Side-chain substitutions in a minibinder against a MOSC domain-containing protein

The target was a MOSC domain-containing protein from Alphaproteobacteria.

Target sequence: MPIIEAINITSKSDQETFYVKQAYLEKNKGIVNDRYYGNFKTKKEQVTLIDIEEIDSFNSSIGADIDHKDFRRNIIISGLKICEMIGERIKINDSILKIHEICQPCNYLQKKLNSPNLVKKLINKSGVRAEILSSGYIEVGSKIIKIK

Starting binder sequence: MKNSPIPLKEVEPPAEGTSQYEAEVESSQGKFKANIIVVKKPKILSILVVDKKGKVANFLLLKKVDDEVEIVDKVGDVDIKLLKELVDEWAKEN

All structures and binding outcomes described here were computed, and none was measured.

The first candidate made the substitutions Ala15Gln + Leu48Tyr in the starting binder, the initial baseline. Ala15 had rested against target Lys29, and Leu48, on strand 3, against target Ser11, Phe18 and Asn33. Predicted binding was reduced, and the binder could not be placed reliably. Tyrosine may have been too bulky for the leucine's space, although the two substitutions were not separated.

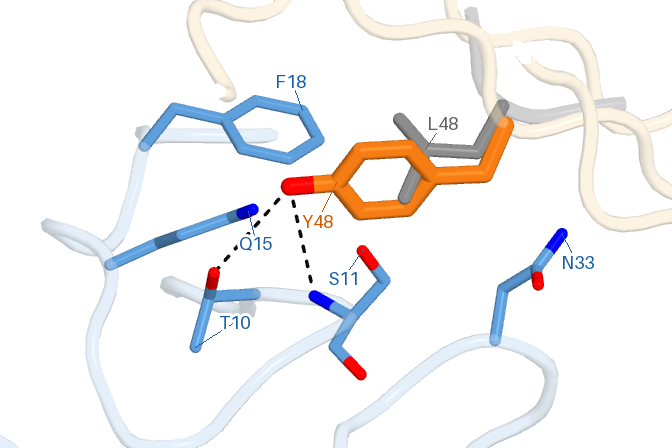
Leu48Tyr is shown near target Ser11, Phe18 and Asn33, with the old side chain gray, the new one orange and the target residues blue. Here and below, any dashes link polar atoms that lie close in one sampled model; the discussion ignores those that don't recur across predictions.

Next came Asn35Met + Ile37His + Ile47Leu. Asn35 had hydrogen-bonded to target Asn33, Ile37 had packed against target Val32, Asn33 and Tyr37, and Ile47 had only grazed that same Asn33. This candidate scored far below the baseline and gave no dependable pose. A polar histidine against the target's valine and tyrosine was one possible cause.

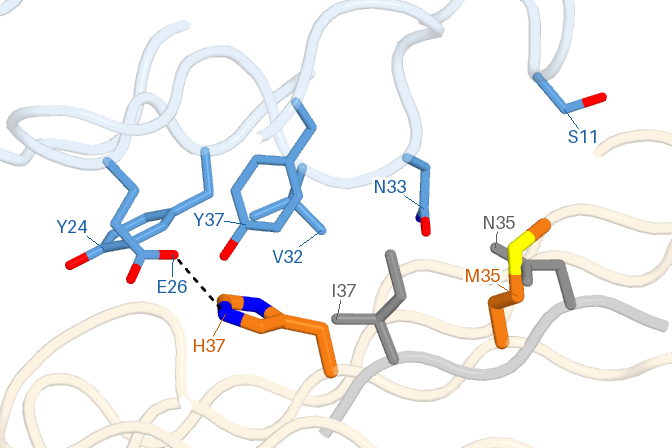
Ile37His and Asn35Met are shown with target Ser11, Val32, Asn33 and Tyr37.

Pro14Ser + Ile37Leu + Pro42Lys changed the same isoleucine and two loop prolines, which had lain against target Tyr37 and Tyr24, respectively. The modelled interface deteriorated sharply, leaving the binder's position uncertain. Losing the prolines may have loosened the loops, or leucine's different branching may have fitted poorly.

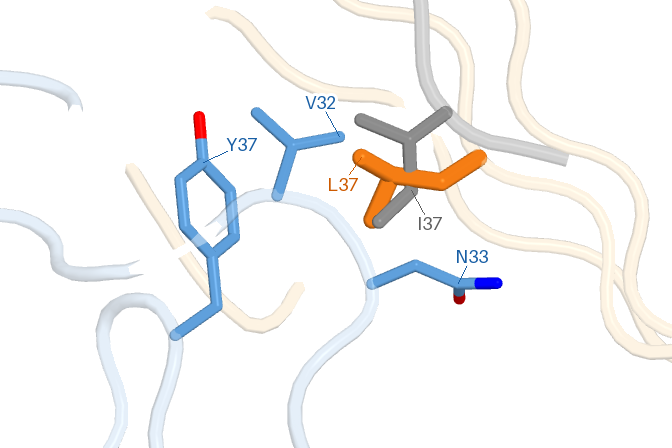
Ile37Leu is shown beside target Val32, Asn33 and Tyr37.

Ile37Ser + Asp73Ala again replaced the isoleucine, along with a strand 5 aspartate that had packed against target Lys21 and hydrogen-bonded to its backbone. It was a much poorer predicted binder, with no trustworthy placement. Serine offers little nonpolar surface and alanine's side chain cannot hydrogen-bond, so either could have been responsible.

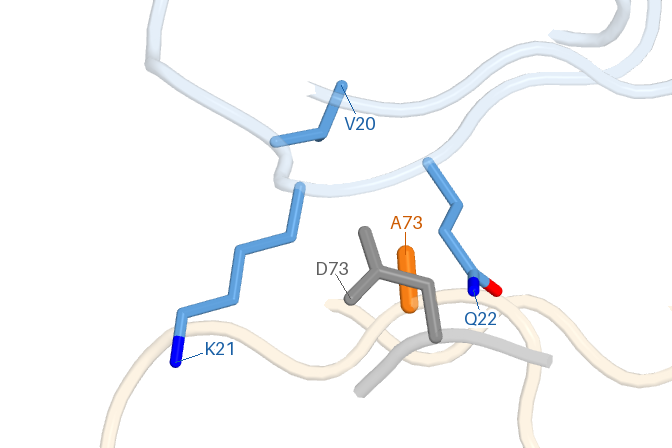
Asp73Ala is shown beside target Val20, Lys21 and Gln22.

Ile47Leu was then tried alone, at the strand 3 position that had just brushed target Asn33. Predicted binding was essentially unchanged, and the substitution was not kept. Leucine made the same marginal contact, which suggested that Asn35Met, Ile37His or both had caused the second candidate's decline.

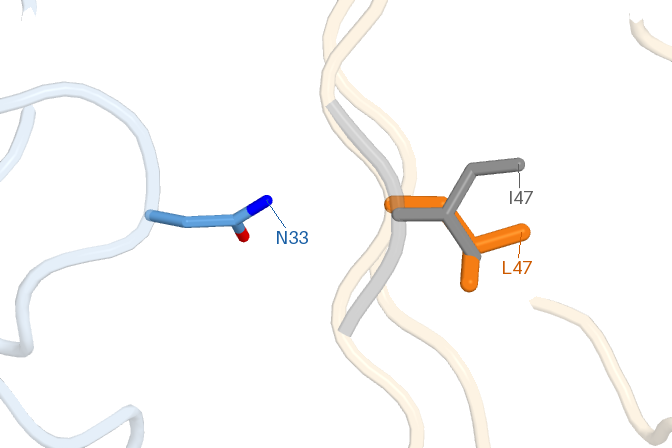
Ile47Leu is shown with target Asn33.

Thr18Met altered a strand 1 residue in light contact with target Glu26, Lys29 and Tyr37. Predicted binding was greatly reduced, and no reliable complex emerged. Such faint contacts did not explain so large an effect, though a small hydroxyl-bearing residue may suit these charged neighbors better than methionine.

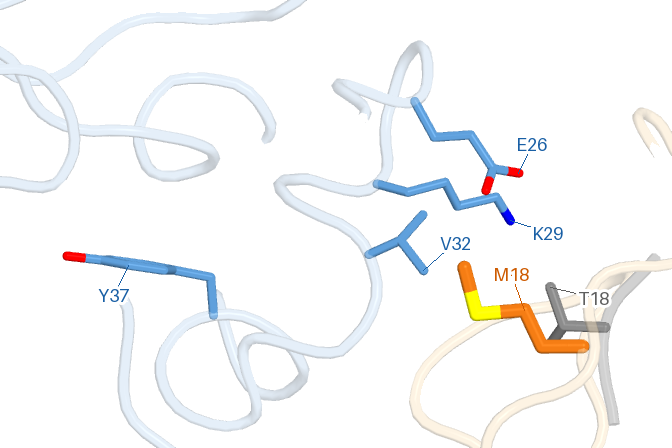
Thr18Met is shown among target Glu26, Lys29, Val32 and Tyr37.

Asn35Tyr + Asp73Leu replaced the binder's hydrogen-bonding partners for target Asn33 and the target Lys21 backbone. The pair scored far below the baseline and could not be positioned with confidence. Leucine's side chain cannot reproduce the aspartate's bond, but this candidate alone could not show which substitution mattered.

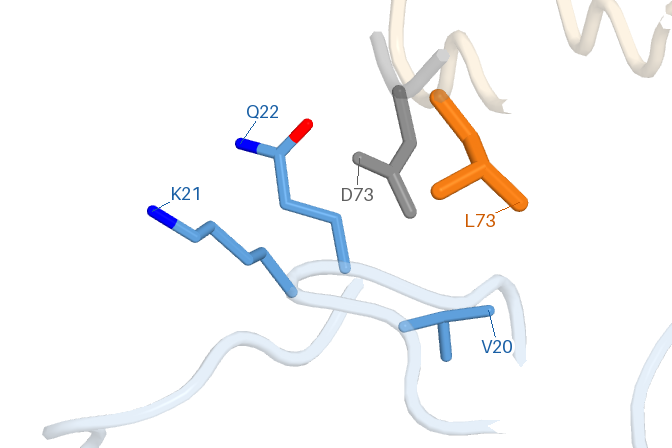
Asp73Leu is shown near target Val20, Lys21 and Gln22.

Asn35Tyr by itself exchanged only the strand 2 asparagine that had bonded to target Asn33. The modelled interface improved, and this became the baseline. Tyr35 packed against target Ser11 and Lys12 and made a backbone hydrogen bond to target Asn33. Binder Ser46 gained packing against that asparagine, while binder Glu16 lost its backbone bond to target Lys29. The ring probably helped by covering more surface, and the result implicated Asp73Leu in the preceding decline.

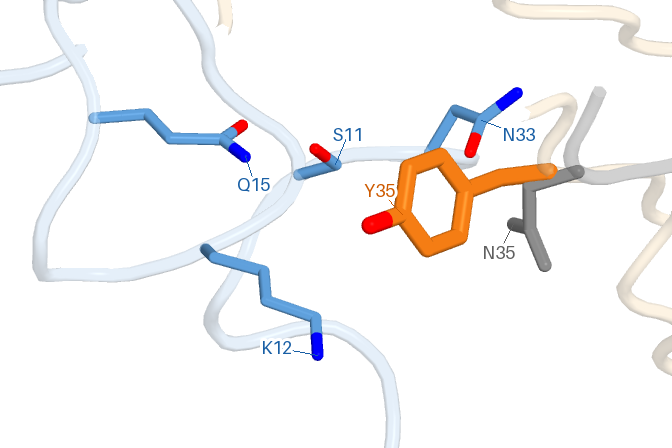
Asn35Tyr is shown with target Ser11, Lys12, Gln15 and Asn33.

On the Tyr35 baseline, Asp73Thr changed the residue bonded to the backbone of target Lys21. The candidate was a far poorer predicted binder and lacked a credible pose. Polarity alone was apparently insufficient here, and aspartate's charge or geometry seemed to matter.

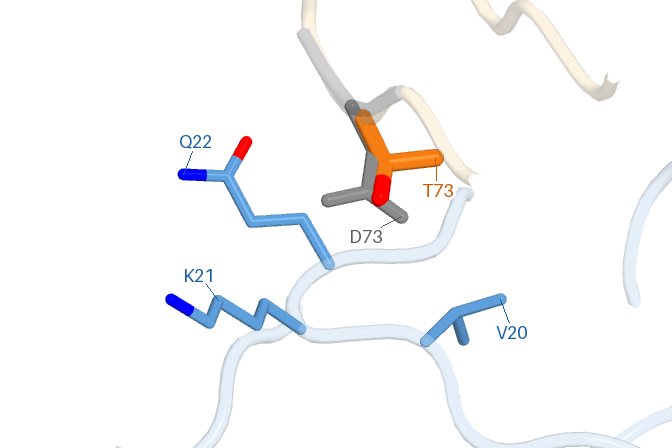
Asp73Thr is shown against target Val20, Lys21 and Gln22.

Lys63Met replaced a strand 4 lysine that had leaned on target Tyr137. Predicted binding fell steeply, with no secure placement. Methionine keeps a long, flexible chain, so the lost charge may have been important, although the packing contact did not reveal why.

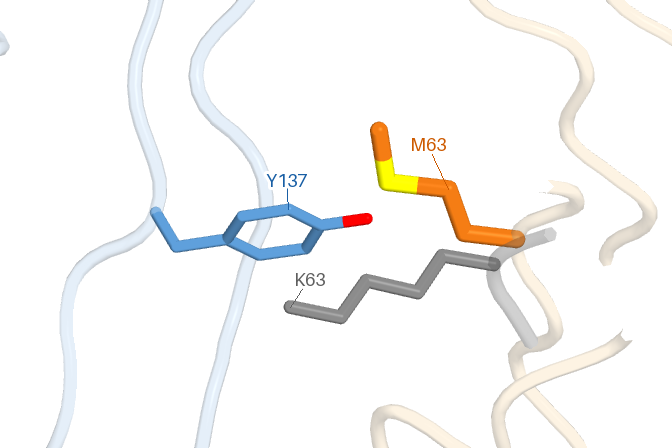
Lys63Met is shown next to target Tyr137.

In Ile37Val + Glu68Gln, the isoleucine had contacted target Val32, Asn33 and Tyr37, whereas the glutamate had no persistent target contact. The candidate scored above the baseline, and both substitutions were carried forward. Val37 kept the same partners, Gln68 made no steady contact, and binder Leu48 lost its packing against target Asn33. Valine may have fitted more easily while preserving beta branching, but the contacts did not explain the gain or assign it to either substitution.

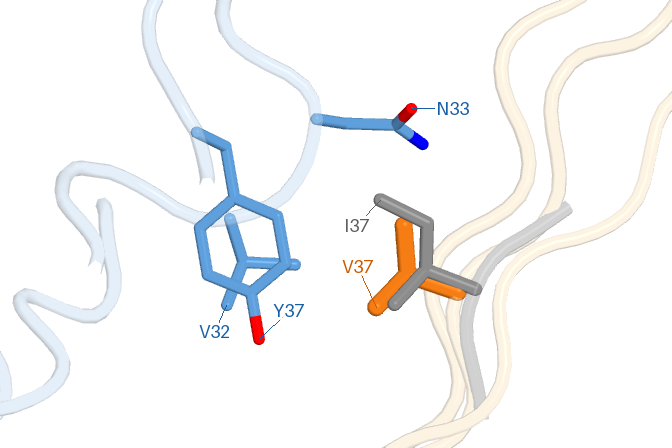
Ile37Val is shown with target Val32, Asn33 and Tyr37.

Thr18Ile + Tyr35Thr + Phe59Leu followed. In this baseline Thr18 hydrogen-bonded to target Glu26 and Lys29 and touched target Tyr37, Tyr35 covered target Ser11 and Lys12, and Phe59 sat against target Ile9, Phe18 and Val20. The modelled interface deteriorated severely, and no pose was convincing. Removing two aromatic rings and the hydroxyl at position 18 probably cost both packing and hydrogen bonds.

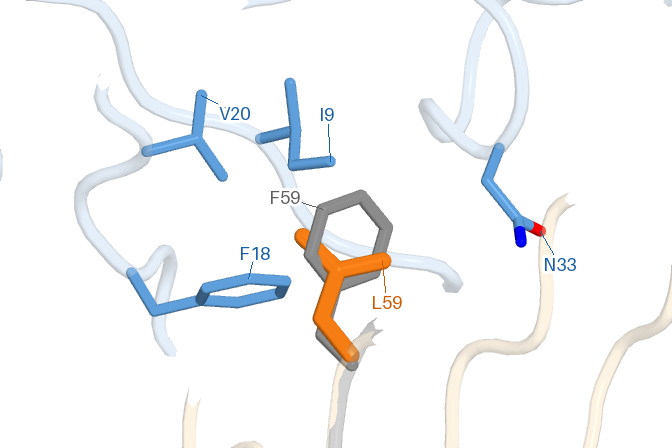
Phe59Leu, laid onto the baseline pose, is shown with target Ile9, Phe18 and Val20.

Val37Met + Lys40Thr + Asp73Val changed the valine facing target Val32, Asn33 and Tyr37, a loop lysine without a steady partner, and the aspartate at target Lys21. It scored far below the baseline, and its placement was unreliable. Losing Asp73 could have sufficed, given earlier results, and methionine may also have crowded the valine's site.

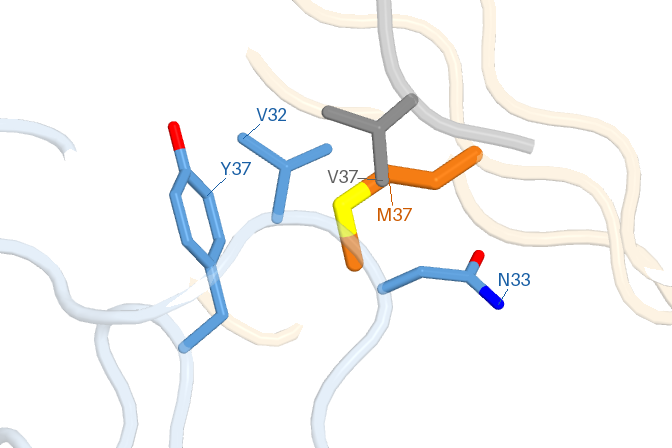
Val37Met is shown near target Val32, Asn33 and Tyr37.

In Ser46Lys + Gly54His + Leu61Phe, the serine had held target Asn33 through packing and both side-chain and backbone hydrogen bonds. The glycine had skimmed target Gln15 and Glu16, and the leucine had met target Ala23. Predicted binding was much reduced, with no well-defined complex. Every replacement was larger, making crowding a plausible explanation.

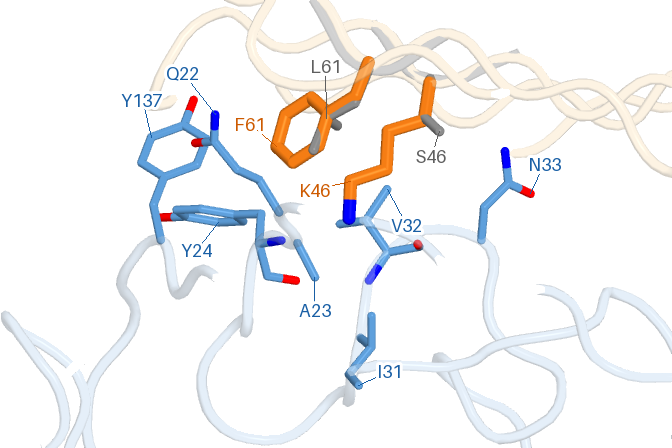
Ser46Lys and Leu61Phe, laid onto the baseline pose, are shown with target Ala23, Tyr24, Asn33 and Tyr137.

Thr18Ile + Phe59Ser revisited the threonine bonded to target Glu26 and Lys29 and the ring lying on target Ile9, Phe18 and Val20. This was a much poorer predicted binder, whose pose remained uncertain. Serine probably left the hydrophobic patch uncovered, though isoleucine's inability to form side-chain hydrogen bonds could also have contributed.

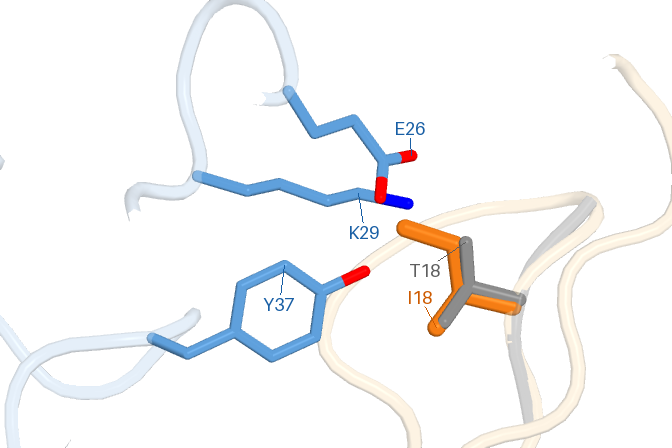
Thr18Ile, laid onto the baseline pose, is shown with target Glu26, Lys29 and Tyr37.

Tyr35His + Val39Arg + Leu48Ile altered the tyrosine over target Ser11 and Lys12, a strand 2 valine against target Glu26, and the leucine on target Ser11 and Phe18. Predicted binding was improved, and all three entered the baseline. His35 kept the tyrosine's contacts and added a hydrogen bond to target Ser11, Arg39 formed a salt bridge with target Glu26, and Ile48 extended its packing to target Asn33. Elsewhere in the binder, Asp73 gained a bond to the target Gln22 backbone, Thr18 lost its bond to target Glu26, and Val75 lost its packing against target Phe18. Better polar pairing probably helped, but no single substitution could be credited.

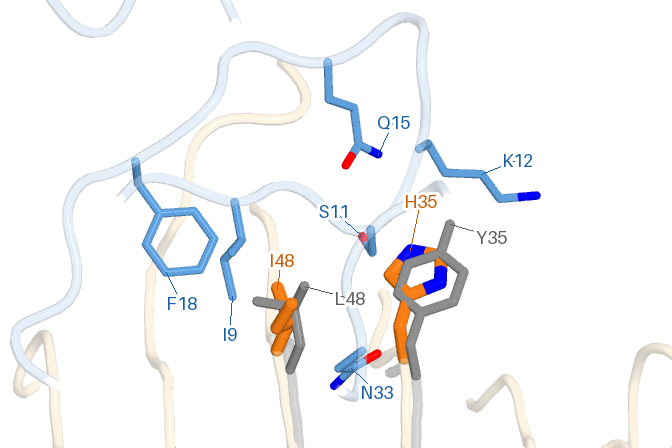
Tyr35His and Leu48Ile are shown with target Ser11, Lys12, Phe18 and Asn33.

Lys63Ile + Asp73Gln replaced the lysine on target Tyr137 and the aspartate now bonded to the backbone of target Lys21 and Gln22. The candidate scored far below the baseline. Both new residues retained those contacts, and Gln73 also reached target Val20. However, binder Leu61 lost its packing against target Ala23, and binder Val72 lost its backbone bond to target Gln22 and its packing against target Tyr137. The altered side chains may have displaced their neighbors along this edge.

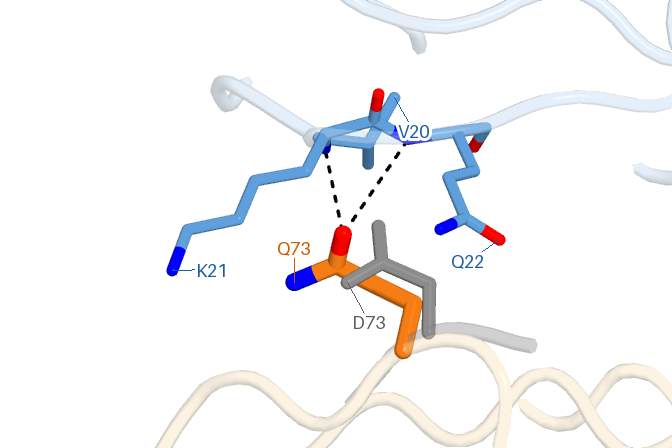
Asp73Gln is shown with target Val20, Lys21 and Gln22.

The best design overall carried Asn35His + Ile37Val + Val39Arg + Leu48Ile + Glu68Gln and was a far better predicted binder than the start, with a confidently modelled interface.

Final binder sequence: MKNSPIPLKEVEPPAEGTSQYEAEVESSQGKFKAHIVVRKKPKILSIIVVDKKGKVANFLLLKKVDDQVEIVDKVGDVDIKLLKELVDEWAKEN

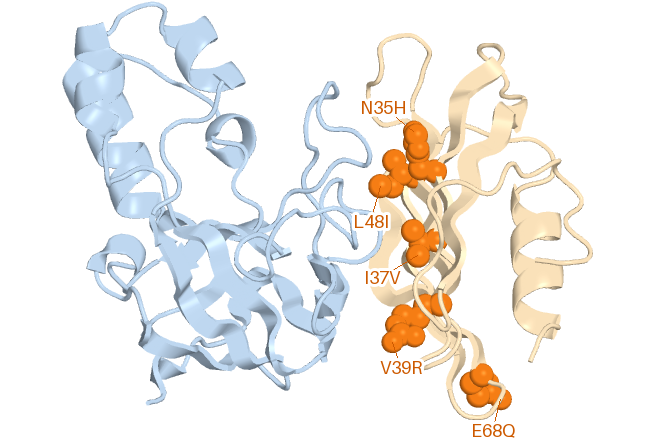
The final complex is shown with the target pale blue, the binder pale orange and the side chains that differ from the start as orange spheres.

The predictions favored a binder whose strands surrounded target Asn33, with a polar ring at position 35 over target Ser11 and Lys12, a compact beta-branched residue at 37, a small hydrogen-bonding serine at 46 and an aliphatic residue at 48. In the best model, binder Arg39 paired with target Glu26, Phe59 covered target Ile9, Phe18 and Val20, and Leu61 and Val72 held the target strand at Ala23 and Gln22. Apart from the benefit of tyrosine at 35, these preferences rested on combined substitutions or modelled contacts.

Single substitutions supported keeping binder Thr18 near target Tyr37, Lys63 against target Tyr137 and Asp73 at the target Lys21 backbone. Every candidate that replaced any of these three scored far below its baseline. More tentatively, the predictions also favored avoiding long or polar side chains at binder position 37, added bulk at 46, 48 and 61, and loss of the ring at 59.